A methionine on an exposed helix lies at the centre of this site on a GNAT family acetyltransferase from Erysipelothrix, with a loop, a strand and a second helix nearby. The binder is a nanobody. All structures here, and every gain, loss or tie, come from computation rather than measurement.

Target sequence: MITIQTTTIEQVLPIRHKAMYPDGPITLAQTEDDLHATHYGLFIDQQCLSVITAVDHDDTIQLRKFATLPSLQNQGYGSMLLSHVLSLYNGRIILNARTSKISYYKRFGFRQTNQTFTRNDIDYCIMEVLR

Starting nanobody: QVQLVESGGGLVQAGGSLRLSCAASGSTSSIYLGGWYRQAPGKQRELVATIIYTGATNYADSVKGRFTISRDNAKNTVYLQMNSLKPEDTAVYYCRHIYMRGSIGDEYWGQGTQVTVSS

A model of the two together, with the target as the first chain:
């Protein structure tokens, strides 16, 4: 049984850690916004496989920390989760996309903005969609 | 209630092409995620390709540039075009459809179709 539902930071952190920060402490997976953000997970038989966090900035929703368990990446689970979560919100939705992922997010209706930045030698573009 | 039927498998010479089809019966919904997997003798089932309702696709590295997944929502059918086939592509190919009911995904698998690539 595949389900997409809100979940807790306790479910989200291990997935972020394994997928995004496998060689560092789990505290690297935490954000300041986690206490007040909405966390979503895709589950198979009660096991969380893919996660994304939505942060409400009044008139804009920021999607952050989109991660899928490494052994289960590229099977469409992340895409299922992302498309479902997008269907839950209206208005402006943004995310920080690695340059290598711009075309991936365009398939979900996101477009590039002219806002870019570099962090830890990785180039990002802020992308947005109006829902 | 939903049943998936694969077709288009068979025996083909290396370098040849096949087109697999996976049609769903009993569904009134559009396909949310379509996928093809394969399993060779003595190996685990592995991902070949996926496509979601937005048109976004993913491919296993071993098939990129040779295989193309596509869909026809009017026919509730997912296709796999396999070009430049190699003996290593020999396997039983299984299709998978996922349909969403709100936040719940209903998963269906086909029974499999044999693809054999001779050298």
């Amino acid at each position: 049984m595949i389900t997409i539902q809100t979940t807790t930071i306790e479910q989200v952190l291990p997935i972020r850690h394994k997928a995004m920060y496998p060689d560092g402490p789990i505290t690297l997976a935490q954000t300041e916004d986690d206490l007040h953000a909405t966390h979503y997970g895709l589950f198979i038989d009660q096991q969380c496989l893919s996660v994304i966090t939505a942060v409400d900035h009044d008139d804009t929703i920021q999607l952050r920390k989109f991660a899928t368990l490494p052994s289960l990446q590229n099977q469409g689970y992340g895409s299922m989760l992302l498309s479902h979560v997008l269907s839950l919100y209206n208005g402006r939705i943004i995310l920080n996309a690695r340059t290598s992922k711009i075309s991936y997010y365009k398939r979900f209706g996101f477009r590039q903005t002219n806002q870019t930045f570099t962090r830890n030698d990785i180039d990002y573009c802020i992308m947005e969609v109006l829902r | 209630q939903v049943q998936l039927v694969e077709s288009g498998g068979g025996l083909v010479q290396a370098g040849g092409s096949l087109r697999l089809s996976c049609a769903a019966s009993g569904s009134t919904s559009s396909i949310y995620l379509g996928g093809w997997y394969r399993q060779a003798p003595g190996k685990q089932r592995e991902l070949v390709a996926t496509i979601i309702y937005t048109g976004a696709t993913n491919y296993a590295d071993s098939v990129k540039g040779r295989f193309t997944i596509s869909r026809d929502n009017a026919k509730n059918t997912v296709y796999l075009q396999m070009n430049s086939l190699k003996p290593e592509d020999t396997a039983v190919y299984y299709c998978r459809h996922i349909y969403m009911r709100g936040s719940i995904g209903d998963e269906y698998w086909g029974q499999g179709t044999q693809v054999t690539v001779s050298s």

Numbering runs sequentially along each chain, not by an antibody scheme. The methionine is the target's M80, which the starting binder reaches with CDR1 and CDR3.

## Variant 1: N58→D

In CDR2, N58→D leaves predicted affinity about the same. Aspartate rests against the target's loop residue N74, as asparagine does. The two are similar in shape, and the added charge appears to matter little here. The design keeps N58.

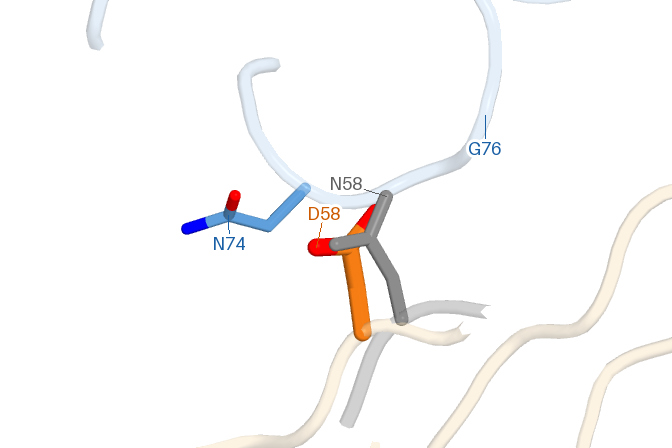
N58→D beside target N74 and G76, with the old side chain gray, the new one orange and target residues blue. Here and below, any dashes link polar atoms that lie close in one sampled model; the description keeps to bonds found in a majority of the models.

## Variant 2: I98→P

Predicted affinity is far lower with I98→P in CDR3. Isoleucine makes hydrophobic contact with the target's I2 and M80, whereas the proline variant cannot be placed reliably on the target. Proline may both remove that packing and distort the CDR3 backbone, so I98 stays.

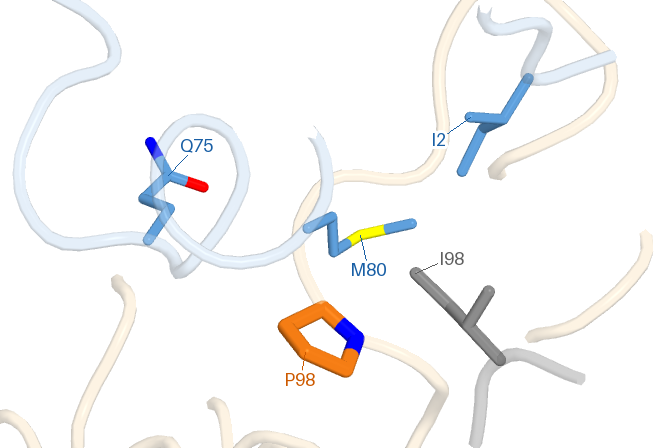
I98→P, laid onto the earlier design's pose, with target I2, Q75 and M80.

## Variant 3: A56→V

The CDR2 substitution A56→V makes no appreciable difference to predicted affinity. Alanine touches the target's R107, and valine also reaches Y104 and F108 on the same helix. The wider contact brings no evident benefit, and valine is not adopted.

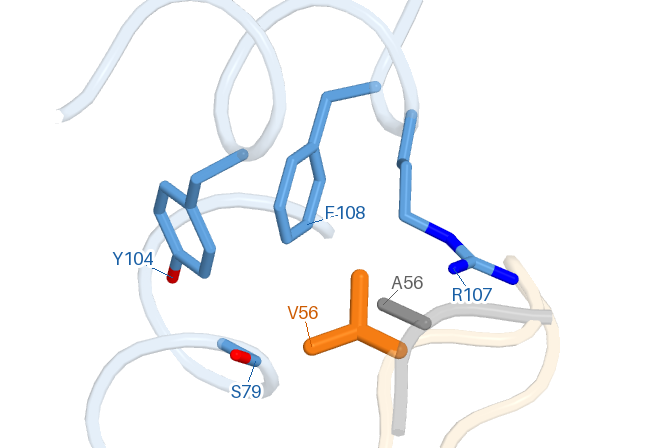
A56→V with target S79, Y104, R107 and F108.

## Variant 4: Y32→F

With Y32→F in CDR1, predicted affinity is far higher. Tyrosine lies against the target's M80 and hydrogen-bonds to S83 and the backbone of M80 and H84. Phenylalanine gives up those bonds and sits against S79, M80 and S83. Elsewhere, binder T54 gains a backbone hydrogen bond to target R107, while binder I98 loses contact with target I2.

Burying a hydroxyl costs its interactions with water, so the plain ring may settle more favorably onto this helix. This variant becomes the best design so far.

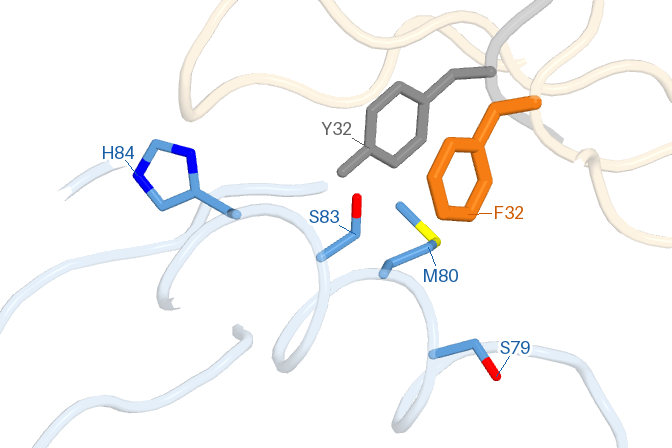
Y32→F with target S79, M80, S83 and H84.

## Variant 5: Y53→W

Y53→W, in CDR2, lowers predicted affinity. Both residues touch and hydrogen-bond to the target's S83, and tryptophan adds contact with F108. These contacts do not explain the loss, though the bulkier ring may be harder to accommodate. Y53 is retained.

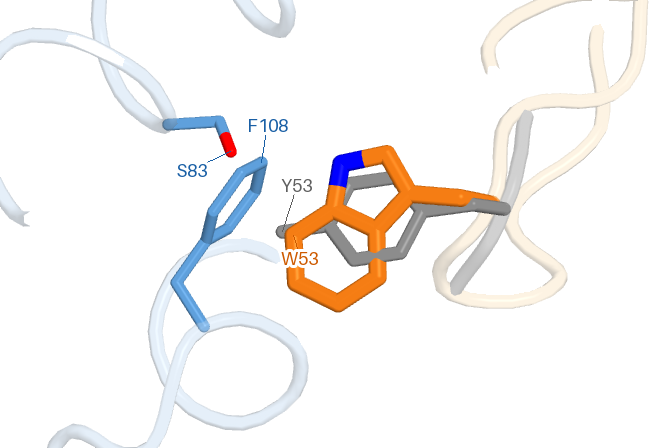
Y53→W with target S83 and F108.

## Variant 6: F32→E

Predicted affinity falls sharply with F32→E in CDR1. Phenylalanine covers the target's S79, M80 and S83, while glutamate yields no dependable bound arrangement. A carboxylate is probably too costly to bury against methionine, and F32 stays.

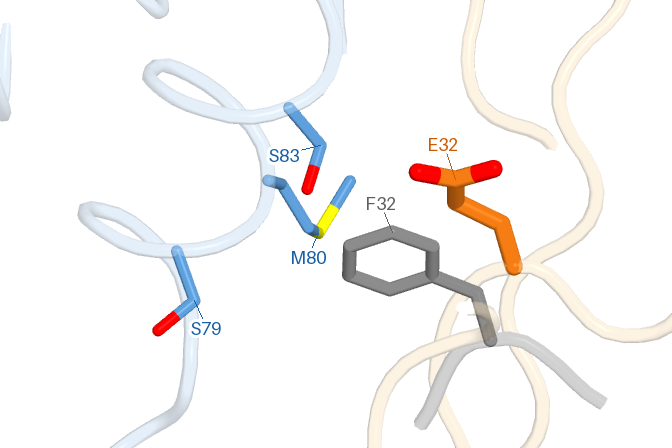
F32→E with target S79, M80 and S83.

## Variant 7: A56→W

In CDR2, A56→W gives higher predicted affinity. Where alanine meets only the target's R107, tryptophan extends across the target's S103, Y104 and R107. A hydrogen bond to the backbone of target N74 also passes from binder N58 to T50.

Since valine widened the contact without benefit, the gain plausibly reflects the broad, flat indole, a shape suited to lying against arginine and aromatic side chains. W56 joins F32 in the best design so far.

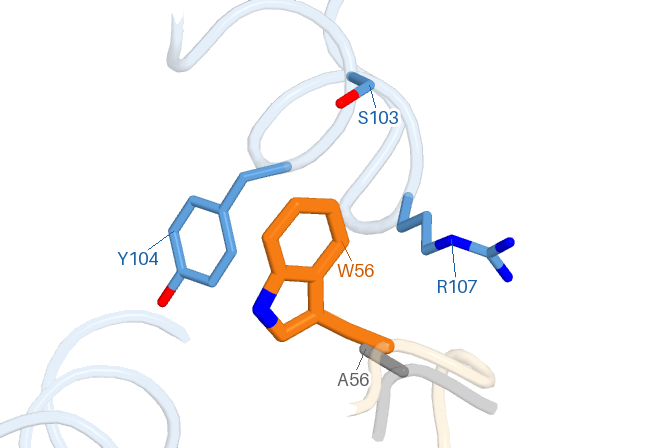
A56→W with target S103, Y104 and R107.

## Variant 8: S103→N

Predicted affinity holds about level with S103→N in the binder's CDR3. Either residue pairs its backbone with target I4 and touches I4 and H84. Asparagine adds a hydrogen bond to the I4 backbone, which perhaps only repays the bonds it loses with water. The binder keeps serine.

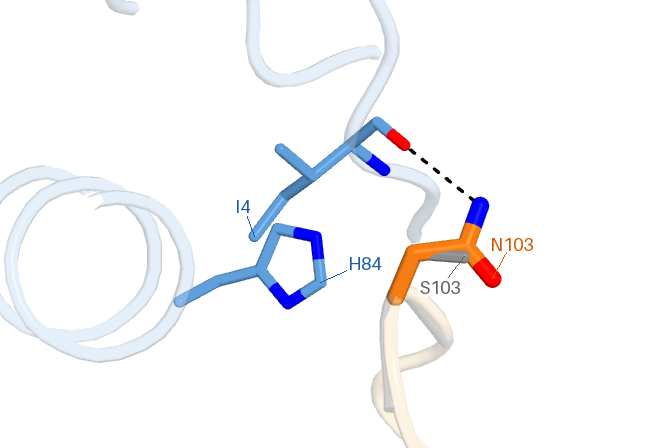
The binder's S103→N with target I4 and H84.

## Variant 9: L33→I

L33→I in CDR1 raises predicted affinity. In the best design so far, leucine touches only the target's G76, whereas isoleucine reaches M80 as well. Binder R96 also gains a hydrogen bond to the backbone of target Q75.

The side chains are isomers, so branching closer to the backbone likely gives a better fit where the target's loop meets its helix. I33 is carried forward with F32 and W56.

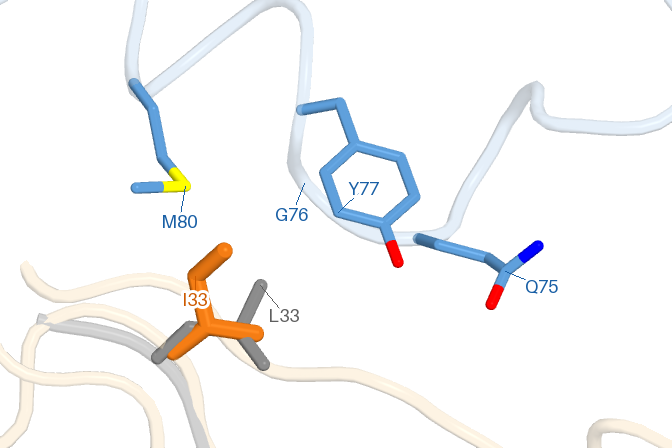
L33→I with target Q75, G76, Y77 and M80.

## Variant 10: G105→E

The CDR3 substitution G105→E makes predicted affinity much lower. Glycine forms a main-chain hydrogen bond with the backbone of the target's strand residue I2, but the glutamate variant has no trustworthy placement. Such a close backbone approach may leave no room for a long, charged side chain. G105 remains.

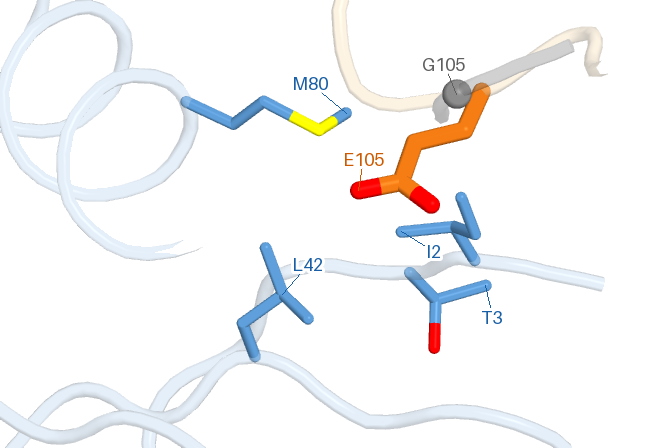
G105→E, laid onto the earlier design's pose, with target I2, T3, L42 and M80.

## Variant 11: R96→Y

With R96→Y at the base of CDR3, predicted affinity is far lower. Arginine hydrogen-bonds to the target's Y77 and the backbone of Q75, while tyrosine only grazes Q75. The rigid ring apparently cannot reproduce the reach and hydrogen-bond donors of arginine, which is kept.

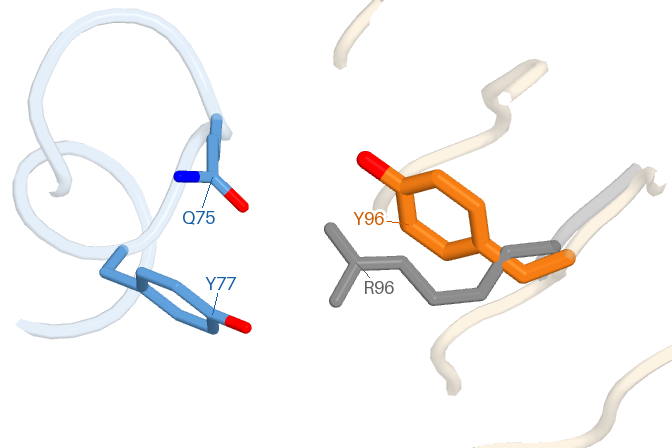
R96→Y with target Q75 and Y77.

## Variant 12: Y53→R

Y53→R in CDR2 leaves predicted affinity essentially unchanged. Tyrosine hydrogen-bonds to the target's S83 and leans on F108, whereas arginine makes only glancing contact with S83. Taken with the tryptophan result, this suggests that these contacts contribute little overall. Y53 stays.

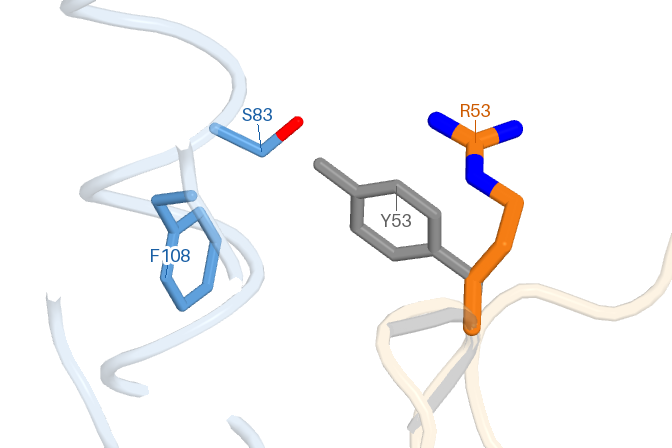
Y53→R with target S83 and F108.

## Variant 13: T54→P

Predicted affinity is lower with T54→P in CDR2. Proline still touches the target's R107 but loses threonine's backbone hydrogen bond to it and the contact with F108. Binder I52 shifts from target S79 to G76, and binder L47 and T50 lose their packing against N74 and Q75, respectively. Proline's constrained backbone probably alters how the whole loop sits, and T54 is retained.

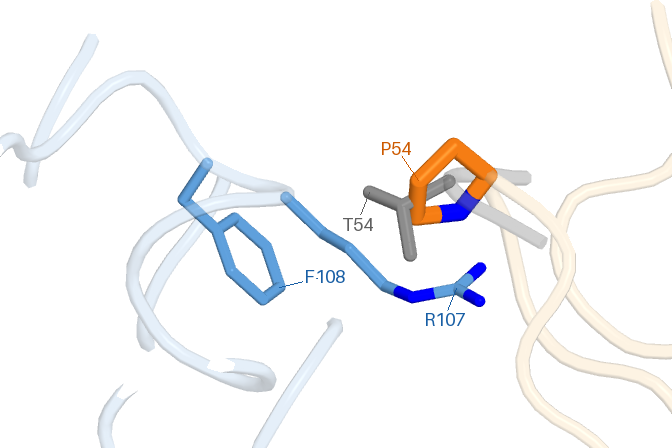
T54→P with target R107 and F108.

## Variant 14: I104→L

In CDR3, I104→L has little effect on predicted affinity. Isoleucine just brushes the target's I2, while leucine rests on T3. This side chain seems peripheral to the backbone pairing on either side of it, and the substitution is not kept.

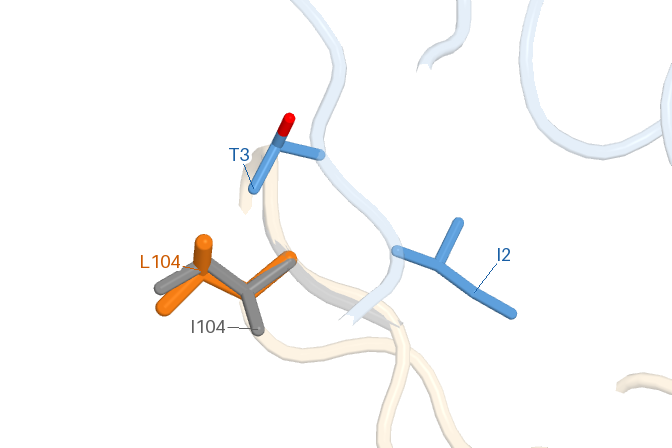
I104→L with target I2 and T3.

## Variant 15: F32→L

F32→L in CDR1 gives far lower predicted affinity. Leucine keeps contact with the target's M80 but loses S79 and S83, and binder S103 no longer touches target H84. Hydrophobicity alone appears insufficient without the ring's span across the helix. F32 remains.

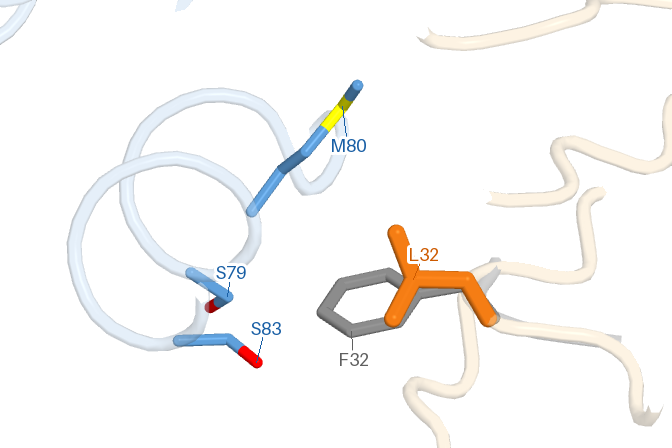
F32→L with target S79, M80 and S83.

## Variant 16: F32→V

Predicted affinity drops with F32→V in CDR1. Of the target residues under the phenylalanine, valine retains only a faint touch on M80, and binder S103 again loses target H84. Reduced coverage is the likely cause, although the contacts do not explain why valine loses less than leucine. Phenylalanine is kept.

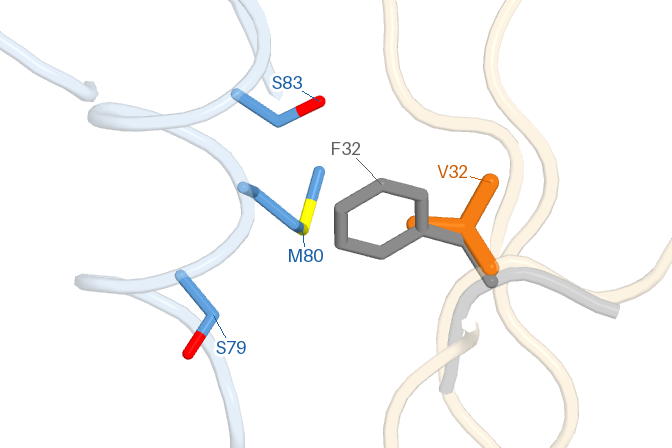
F32→V with target S79, M80 and S83.

## The final design and the site's preferences

The best design overall combines Y32→F, L33→I and A56→W. Its predicted affinity is far higher than that of the starting nanobody, and its interface is modelled with confidence.

Final sequence: QVQLVESGGGLVQAGGSLRLSCAASGSTSSIFIGGWYRQAPGKQRELVATIIYTGWTNYADSVKGRFTISRDNAKNTVYLQMNSLKPEDTAVYYCRHIYMRGSIGDEYWGQGTQVTVSS

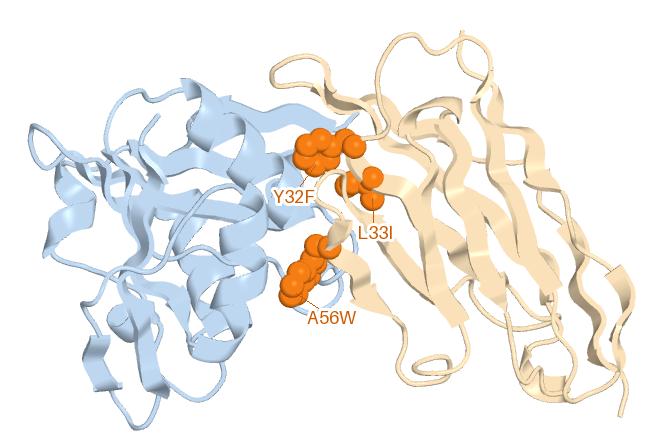
The final complex, with the target pale blue, the binder pale orange and side chains that differ from the start as orange spheres.

The predictions favor a fitted, nonpolar cover over the target's M80, with phenylalanine at binder position 32 and isoleucine at 33 and 98. Against the target helix bearing Y104 and R107, they favor a broad aromatic at binder position 56, with T54 supplying a backbone hydrogen bond. Polar anchoring comes from binder R96, which reaches target Q75 and Y77, and from the backbones of binder S103 and G105, which pair with the target's strand.

Binder positions 58, 103 and 104 tolerate the conservative substitutions tried, and 53 accepts arginine but fares worse with tryptophan. The predictions argue against a hydroxyl, a negative charge or a smaller aliphatic side chain at 32, proline at 54 or 98, tyrosine at 96 and glutamate at 105. They favor a close match of shape, and do not reliably reward an extra contact or hydrogen bond by itself.